Interviewer: The target is a YggU-like protein from leotiomyceta: MSNPAIRLVTAKGRQAPISIQLLCRVKPGVSANRQGIAAVSEDAIELCVAARARDGEANRAVRAVIAEALKVPKSDVEVVKGFKSREKTVSINSISVDKDKTPEEEIELIRIILQESVTR

The starting nanobody, numbered sequentially rather than by an antibody scheme, is: QVQLQESGGGLVQPGGSLRLSCAASGFPFNLLEMSWVRQAPGEGREWVSSISSSGRRTYYADSVKGRFTIARDNVKNTLYLLMDSLKSDDTAVYYCAKKPYGLGPNGPPDYWGQGTQVTVSS

Structure prediction before any mutation:
């Protein structure tokens, strides 16, 4: 079984999620007009970034793409795994989760938001 | 395509009641907070009421608390505002409003309908 592309993370002993984690597959070095979310699948969020495959540049571009899509501050978006890899785990912290939604409904909303951000 | 269509406005006397409806389509209505806002002649838009995605939490401006009731039907994708004990100050165009997509702090609505006129006059 593959890991899901979108996960809500709940801290031990808490009822509500504290962050979102995204499993991202990153293609660096594209033209600037192609930067963005390329596809959303069950097991990965596929991103294209204009930055070269240098760790700091690609990671900053990934953070910017995700922050823009989810309408959150860049400072709330962090690459937490895969700093030197095209397969990165990105965390979005300080989220405001609607307590009336189930985790499945929240994940579905996040998926819809990311799908609507897909560039061509 | 997001569509919001308000209805149910009209002319009523002070103390009267109206029930506004808003038909929604083109977005996942059941996953989003919804709001009513209003705009009186010559004024900016004023927030009236909001309701959580499930309908379990409701919020009201002080000016309407106890008189207005917000509700939603997630099967019919319809938002409601029941207005009782109407006053002349409630005269305005009433708009159904959708929260922007995103996970950050609430911003202003990104879509609203054409509105429905409520006029409270003796």
């Amino acid at each position: 079984m593959s890991n899901p592309a979108i996960r809500l993370v709940t801290a031990k002993g808490r009822q509500a999620p504290i962050s979102i984690q995204l499993l991202c597959r990153v293609k660096p070095g594209v033209s600037a007009n192609r930067q963005g979310i390329a596809a959303v699948s069950e097991d990965a969020i596929e991103l294209c970034v204009a930055a070269r495959a240098r760790d700091g540049e690609a990671n900053r571009a990934v953070r910017a793409v995700i922050a823009e899509a989810l309408k959150v501050p860049k400072s709330d978006v962090e690459v937490v795994k895969g700093f030197k890899s095209r397969e990165k785990t990105v965390s979005i912290n300080s989220i405001s989760v609607d307590k009336d939604k189930t985790p499945e409904e929240e994940i579905e909303l996040i998926r819809i938001i990311l799908q609507e951000s897909v560039t061509r | 395509q997001v569509q919001l269509q308000e209805s149910g406005g009209g002319l009523v006397q002070p103390g009267g009641s109206l029930r506004l409806s808003c038909a929604a389509s083109g977005f996942p209505f059941n996953l989003l907070e919804m709001s009513w806002v209003r705009q009186a002649p010559g004024e900016g838009r004023e927030w009236v009421s909001s309701i959580s995605s499930s309908g379990r939490r409701t919020y009201y401006a002080d000016s309407v608390k106890g008189r207005f009731t917000i509700a939603r039907d997630n099967v019919k994708n319809t938002l409601y505002l029941l207005m009782d004990s109407l006053k002349s100050d409630d005269t305005a165009v009433y708009y159904c409003a959708k929260k922007p997509y995103g996970l950050g702090p609430n911003g202003p609505p990104d879509y609203w309908g054409q509105g429905t006129q409520v006029t409270v006059s003796s």

Designer: All structures and outcomes here are computed predictions, not measurements.

Interviewer: The binder's Asn30, in CDR1, makes no lasting contact with the target. Is the N30R variant expected to keep, gain or lose binding?

Designer: It is expected to gain binding, so it becomes the parent sequence. Arg30 forms salt bridges with the target's Glu105 and Glu108. A long, positive side chain probably reaches these helix acids where asparagine cannot.

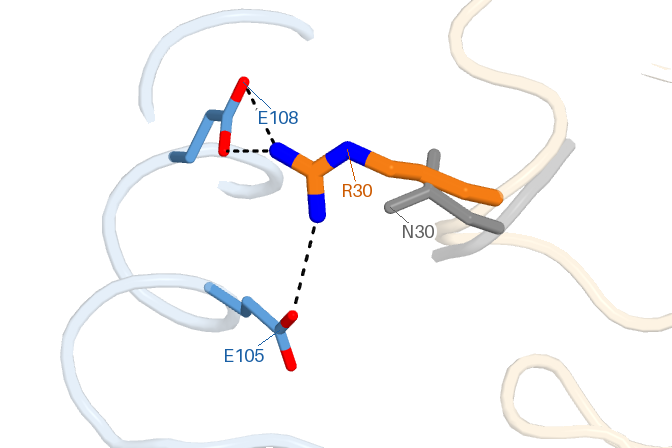
N30R with the old side chain in gray, the new one in orange, and the target's Glu105 and Glu108 in blue. In every panel, a dashed line is a polar contact in that particular model; the description keeps to bonds found in a majority of the models.

Interviewer: Gly107 in CDR3 also has no consistent partner. Is the G107L variant going to bind the target worse?

Designer: No, it is predicted to bind better, and the substitution is kept. Leu107 rests against the target's Lys71, whose long carbon stem plausibly suits a hydrophobic neighbor. The binder's Tyr101 also gains a backbone hydrogen bond to that lysine and contact with target Ile112, while binder Leu103 reaches target Ile113.

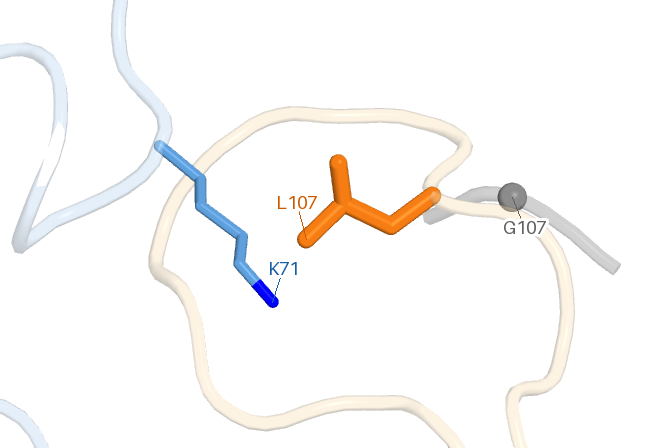
G107L beside the target's Lys71.

Interviewer: Besides that backbone bond, Tyr101 lies against the target's Ile112, Ile113 and Glu116. Could Y101W cost the binder some of its grip?

Designer: Yes, the modelled grip loosens, so tyrosine stays. Trp101 touches the same three helix residues but loses the bond to target Lys71. The larger ring may fit only by displacing the CDR3 backbone.

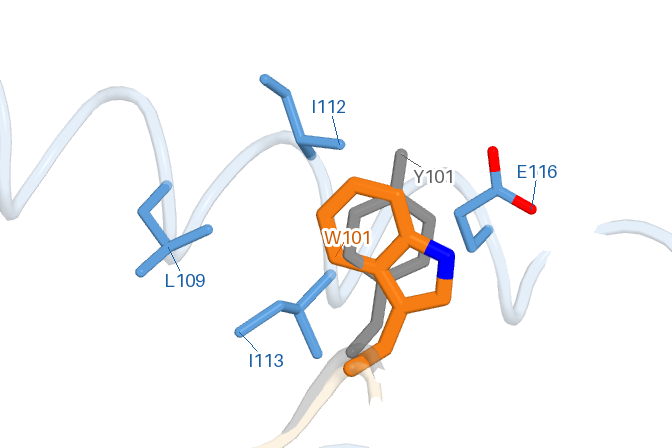
Y101W with the target's Leu109, Ile112, Ile113 and Glu116.

Interviewer: Next along CDR3, Gly102 just grazes the target's Leu70, Lys71 and Ile113. How do you evaluate the effect of G102L on affinity?

Designer: Predicted affinity decreases, and the design is dropped. Leu102 meets target Leu70, but the binder shifts position. Its Arg30 loses the bridge to target Glu105, and its Tyr101 loses the bond to target Lys71 and contact with Ile112. There seems to be too little room for leucine here.

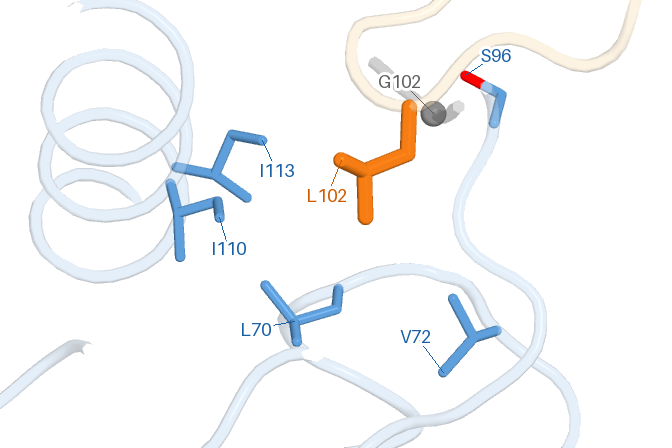
G102L, with the old binder laid onto the new pose, among the target's Leu70, Val72, Ser96, Ile110 and Ile113.

Interviewer: Ser54 in CDR2 sits against the target's Asp100 and hydrogen-bonds to it. Does the S54D variant retain less affinity than the parent sequence?

Designer: No, it is predicted to retain about the same, and serine stays. Asp54 still touches that target loop residue, but the hydrogen bond gives way to two like charges close together. Binder Ser52 gains contact with target Asp100, while binder Ser53 loses its bond to target Asp98. These contacts don't readily explain the tolerance.

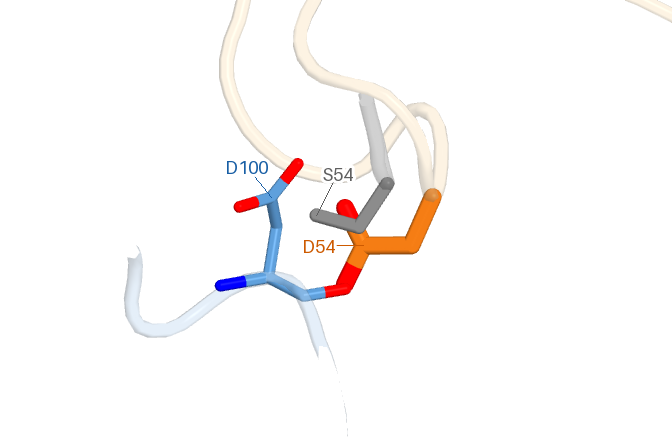
S54D next to the target's Asp100.

Interviewer: Leu31 in CDR1 makes a backbone hydrogen bond to the target's Lys101 and nestles among its Glu105, Glu108 and Leu109. Would you tag L31N as better, worse or a tie?

Designer: Worse, by a large predicted margin, so leucine stays. Asn31 only brushes target Lys101 and Leu109. Binder Ser53 gains a bond to Lys101, but the salt bridges from binder Arg30 to target Glu108 and binder Arg57 to target Asp100 disappear. A polar amide is probably a poor replacement for leucine's hydrophobic fit against the helix.

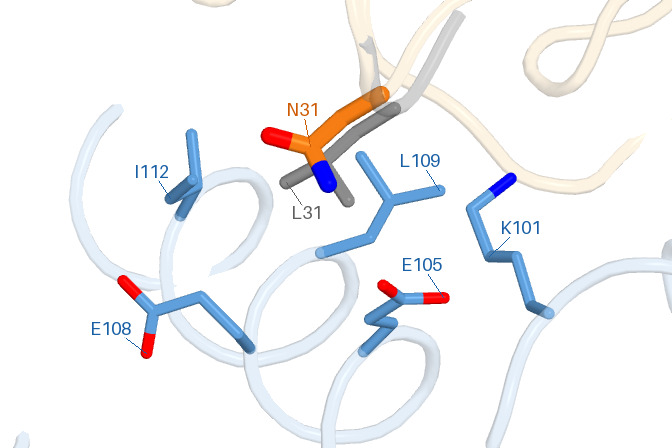
L31N with the target's Lys101, Glu105, Glu108, Leu109 and Ile112.

Interviewer: Back in CDR3, Tyr101 has its backbone bond to target Lys71 and contacts with Ile112, Ile113 and Glu116. Should Y101L keep, gain or lose binding?

Designer: The prediction is a gain, and Y101L joins the parent sequence. Leu101 keeps the backbone bond and the Glu116 contact, though not those with the isoleucines. Binder Pro100 now leans on target Lys71, while binder Ser53 loses its bond to target Asp98. Given the tryptophan result, a smaller side chain may let CDR3 settle around Lys71.

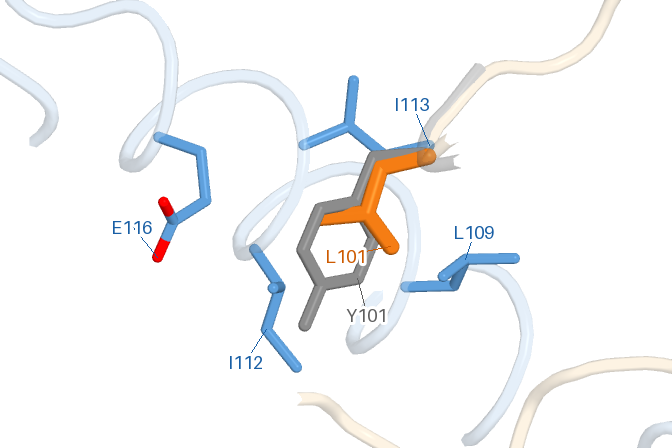
Y101L with the target's Leu109, Ile112, Ile113 and Glu116.

Interviewer: The binder's Arg30 forms salt bridges with target Glu105 and Glu108. Is R30H going to bind worse?

Designer: No, about equally in the prediction, and arginine stays. His30 loses both bridges and only skims Glu108, while binder Arg56 gains contact with target Asp100. The bridges apparently contribute little in this parent sequence.

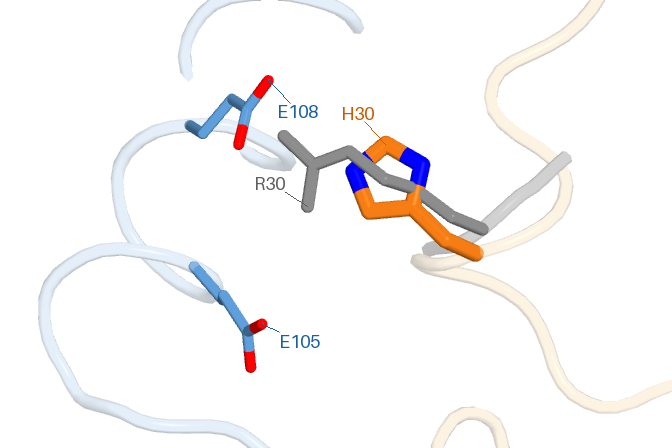
R30H near the target's Glu105 and Glu108.

Interviewer: Could R30N, which swaps that same bridging arginine for the original asparagine, cost some grip?

Designer: No, the computed grip stays about as before, and the parent sequence keeps arginine. Asn30 finds no stable partner, while binder Leu101 picks up target Ile113. Arginine's earlier benefit may depend on context, fading once CDR3 has changed.

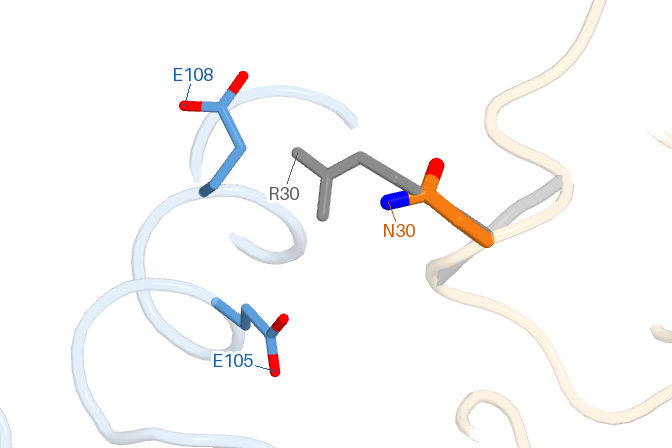
R30N near the target's Glu105 and Glu108.

Interviewer: Ser53 in CDR2 now makes only glancing contact with the target's Asp98, Asp100 and Lys101. What does S53Y do to affinity?

Designer: Modelled affinity decreases, so serine stays. Tyr53 presses against all three and hydrogen-bonds to the target's Glu105 and the backbone of its Asp100 and Lys101. Binder Arg56 and Leu101 gain contacts too. However, binder Arg30 loses its Glu105 bridge, and target Asp100 loses its bond from binder Ser52 and its packing with Ser54. The ring may disrupt its neighbors by more than its own contacts repay.

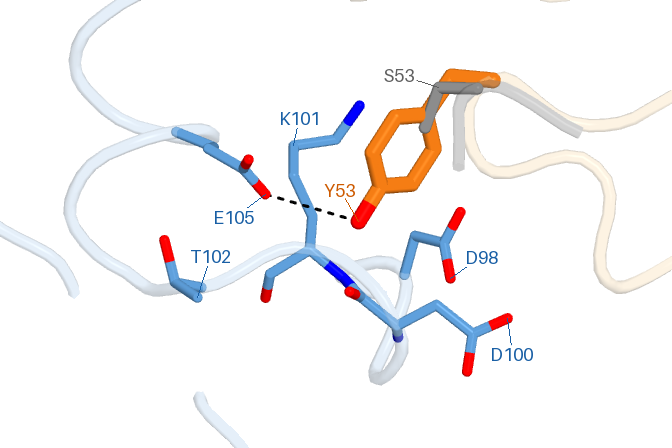
S53Y among the target's Asp98, Asp100, Lys101, Thr102 and Glu105.

Interviewer: Pro109 in CDR3 has no persistent target contact. Does P109Y retain less affinity than the parent sequence?

Designer: No, it is predicted to hold more, and it is carried forward. Tyr109 has no persistent contact either, although binder Ser53 regains its bond to target Asp98. Direct contacts don't explain the gain; an effect on loop shape is one possibility.

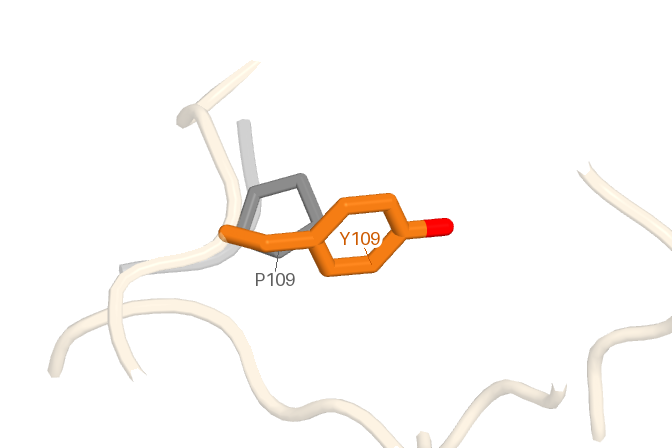
P109Y, with no target residue close enough to be drawn.

Interviewer: The binder's Leu31 still has its backbone bond to target Lys101 and lies against Glu105, Glu108 and Leu109. Is L31K better, worse or a tie?

Designer: Far worse in the prediction, so it is discarded. Lys31 touches target Leu109 and Ile112, but loses the backbone bond and bridges neither glutamate. Binder Ser53 gains a bond to target Lys101, while binder Pro28 leaves Ile112 and binder Leu101 loses its bond to target Lys71. Despite the nearby acids, this site seems to favor hydrophobic packing over a complementary charge.

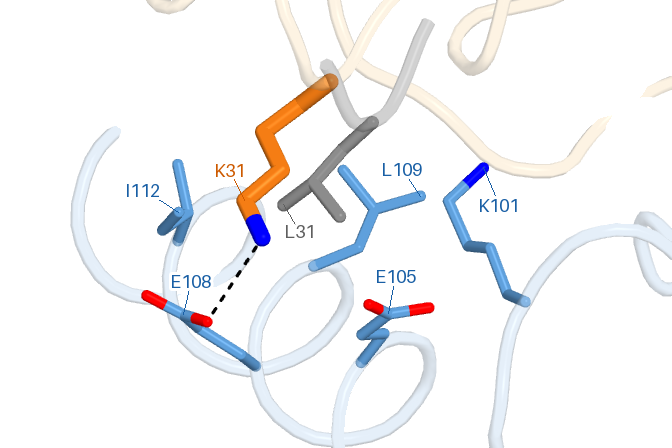
L31K with the target's Lys101, Glu105, Glu108, Leu109 and Ile112.

Interviewer: The binder's Ser54 still touches and hydrogen-bonds to target Asp100. Do you expect S54F to keep, gain or lose binding?

Designer: It is expected to lose binding, and serine stays. Phe54 bonds to Asp100 through the backbone and spreads across target Asp100, Lys101 and Glu105, while binder Arg56 adds a backbone bond to Asp100. These gains don't explain the loss. Since aspartate is tolerated, the position may prefer something small and polar.

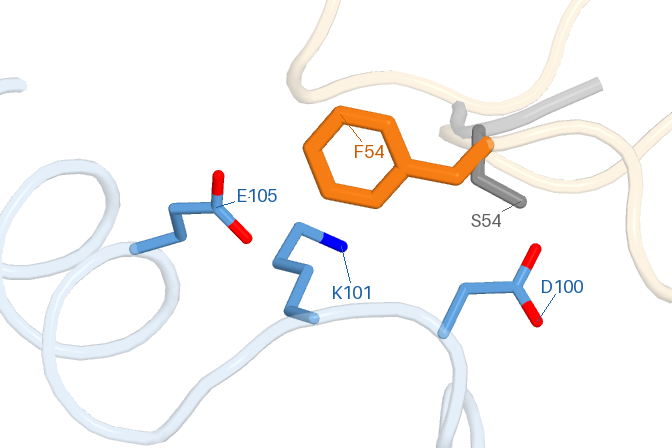
S54F with the target's Asp100, Lys101 and Glu105.

Interviewer: Pro28 in CDR1 rests on the target's Ile112. Is P28A going to bind worse?

Designer: Yes, it is predicted to bind worse, so proline stays. Ala28 hardly reaches Ile112. At target Asp100, binder Ser54 trades packing for a backbone bond and binder Arg57 loses its salt bridge. Proline's ring probably supplies both hydrophobic contact and loop rigidity.

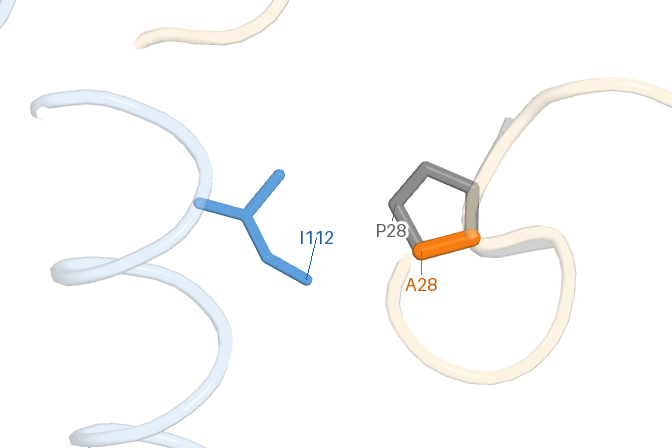
P28A beside the target's Ile112.

Interviewer: L31V replaces the binder leucine that bonds to target Lys101 and sits among Glu105, Glu108 and Leu109. Could it cost some grip?

Designer: Yes, the modelled grip loosens greatly, and leucine stays. Val31 keeps only the Leu109 contact. Binder Leu101 gains target Ile113, but binder Ser53 loses its bond to target Asp98, and Ser54 its packing against Asp100. Hydrophobicity alone seems insufficient: taken with asparagine and lysine, the shorter valine suggests that leucine's length and shape matter too.

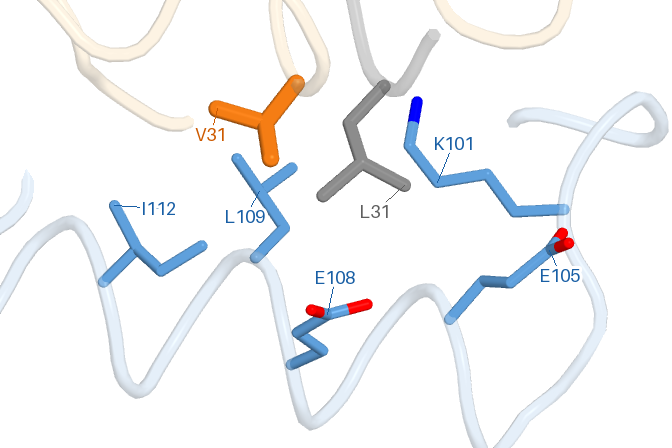
L31V with the target's Lys101, Glu105, Glu108, Leu109 and Ile112.

Interviewer: Which design comes out best overall?

Designer: N30R+Y101L+G107L+P109Y is predicted to bind far better than the start, with moderate confidence in the modelled interface. Its sequence is: QVQLQESGGGLVQPGGSLRLSCAASGFPFRLLEMSWVRQAPGEGREWVSSISSSGRRTYYADSVKGRFTIARDNVKNTLYLLMDSLKSDDTAVYYCAKKPLGLGPNLPYDYWGQGTQVTVSS

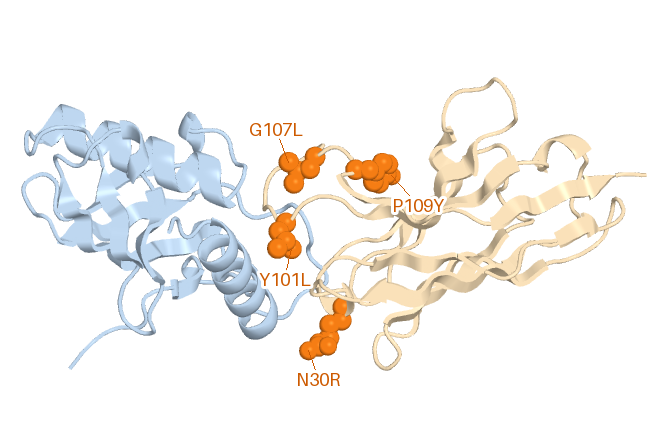
The whole final complex, with the target in pale blue, the binder in pale orange and the side chains that differ from the start as orange spheres.

Interviewer: What does this target want from a binder?

Designer: Against the target helix carrying Glu105, Glu108, Leu109 and Ile112, the predictions favor well-fitted hydrophobic residues in CDR1: Pro28 and, above all, Leu31. Arginine at binder position 30 helps initially but later appears replaceable.

At the target's acidic loop, they favor small polar residues in CDR2, with Ser52 and Ser54 bonding to target Asp100 and Ser53 to target Asp98. The binder's Arg56 and Arg57 add salt bridges to Asp100.

Around the target's Leu70 and Lys71, they favor a CDR3 that combines aliphatic packing from Pro100, Leu101, Leu103 and Leu107 with backbone hydrogen bonds from Leu101, Leu103 and Gly104. Tyrosine at binder position 109 seems to help indirectly.

In the binder, they argue against replacing Leu31, trimming Pro28 to alanine, or putting aromatic rings at 53 or 54, tryptophan at 101 or leucine at 102. Extra contacts from a bulkier side chain do not by themselves improve predicted binding.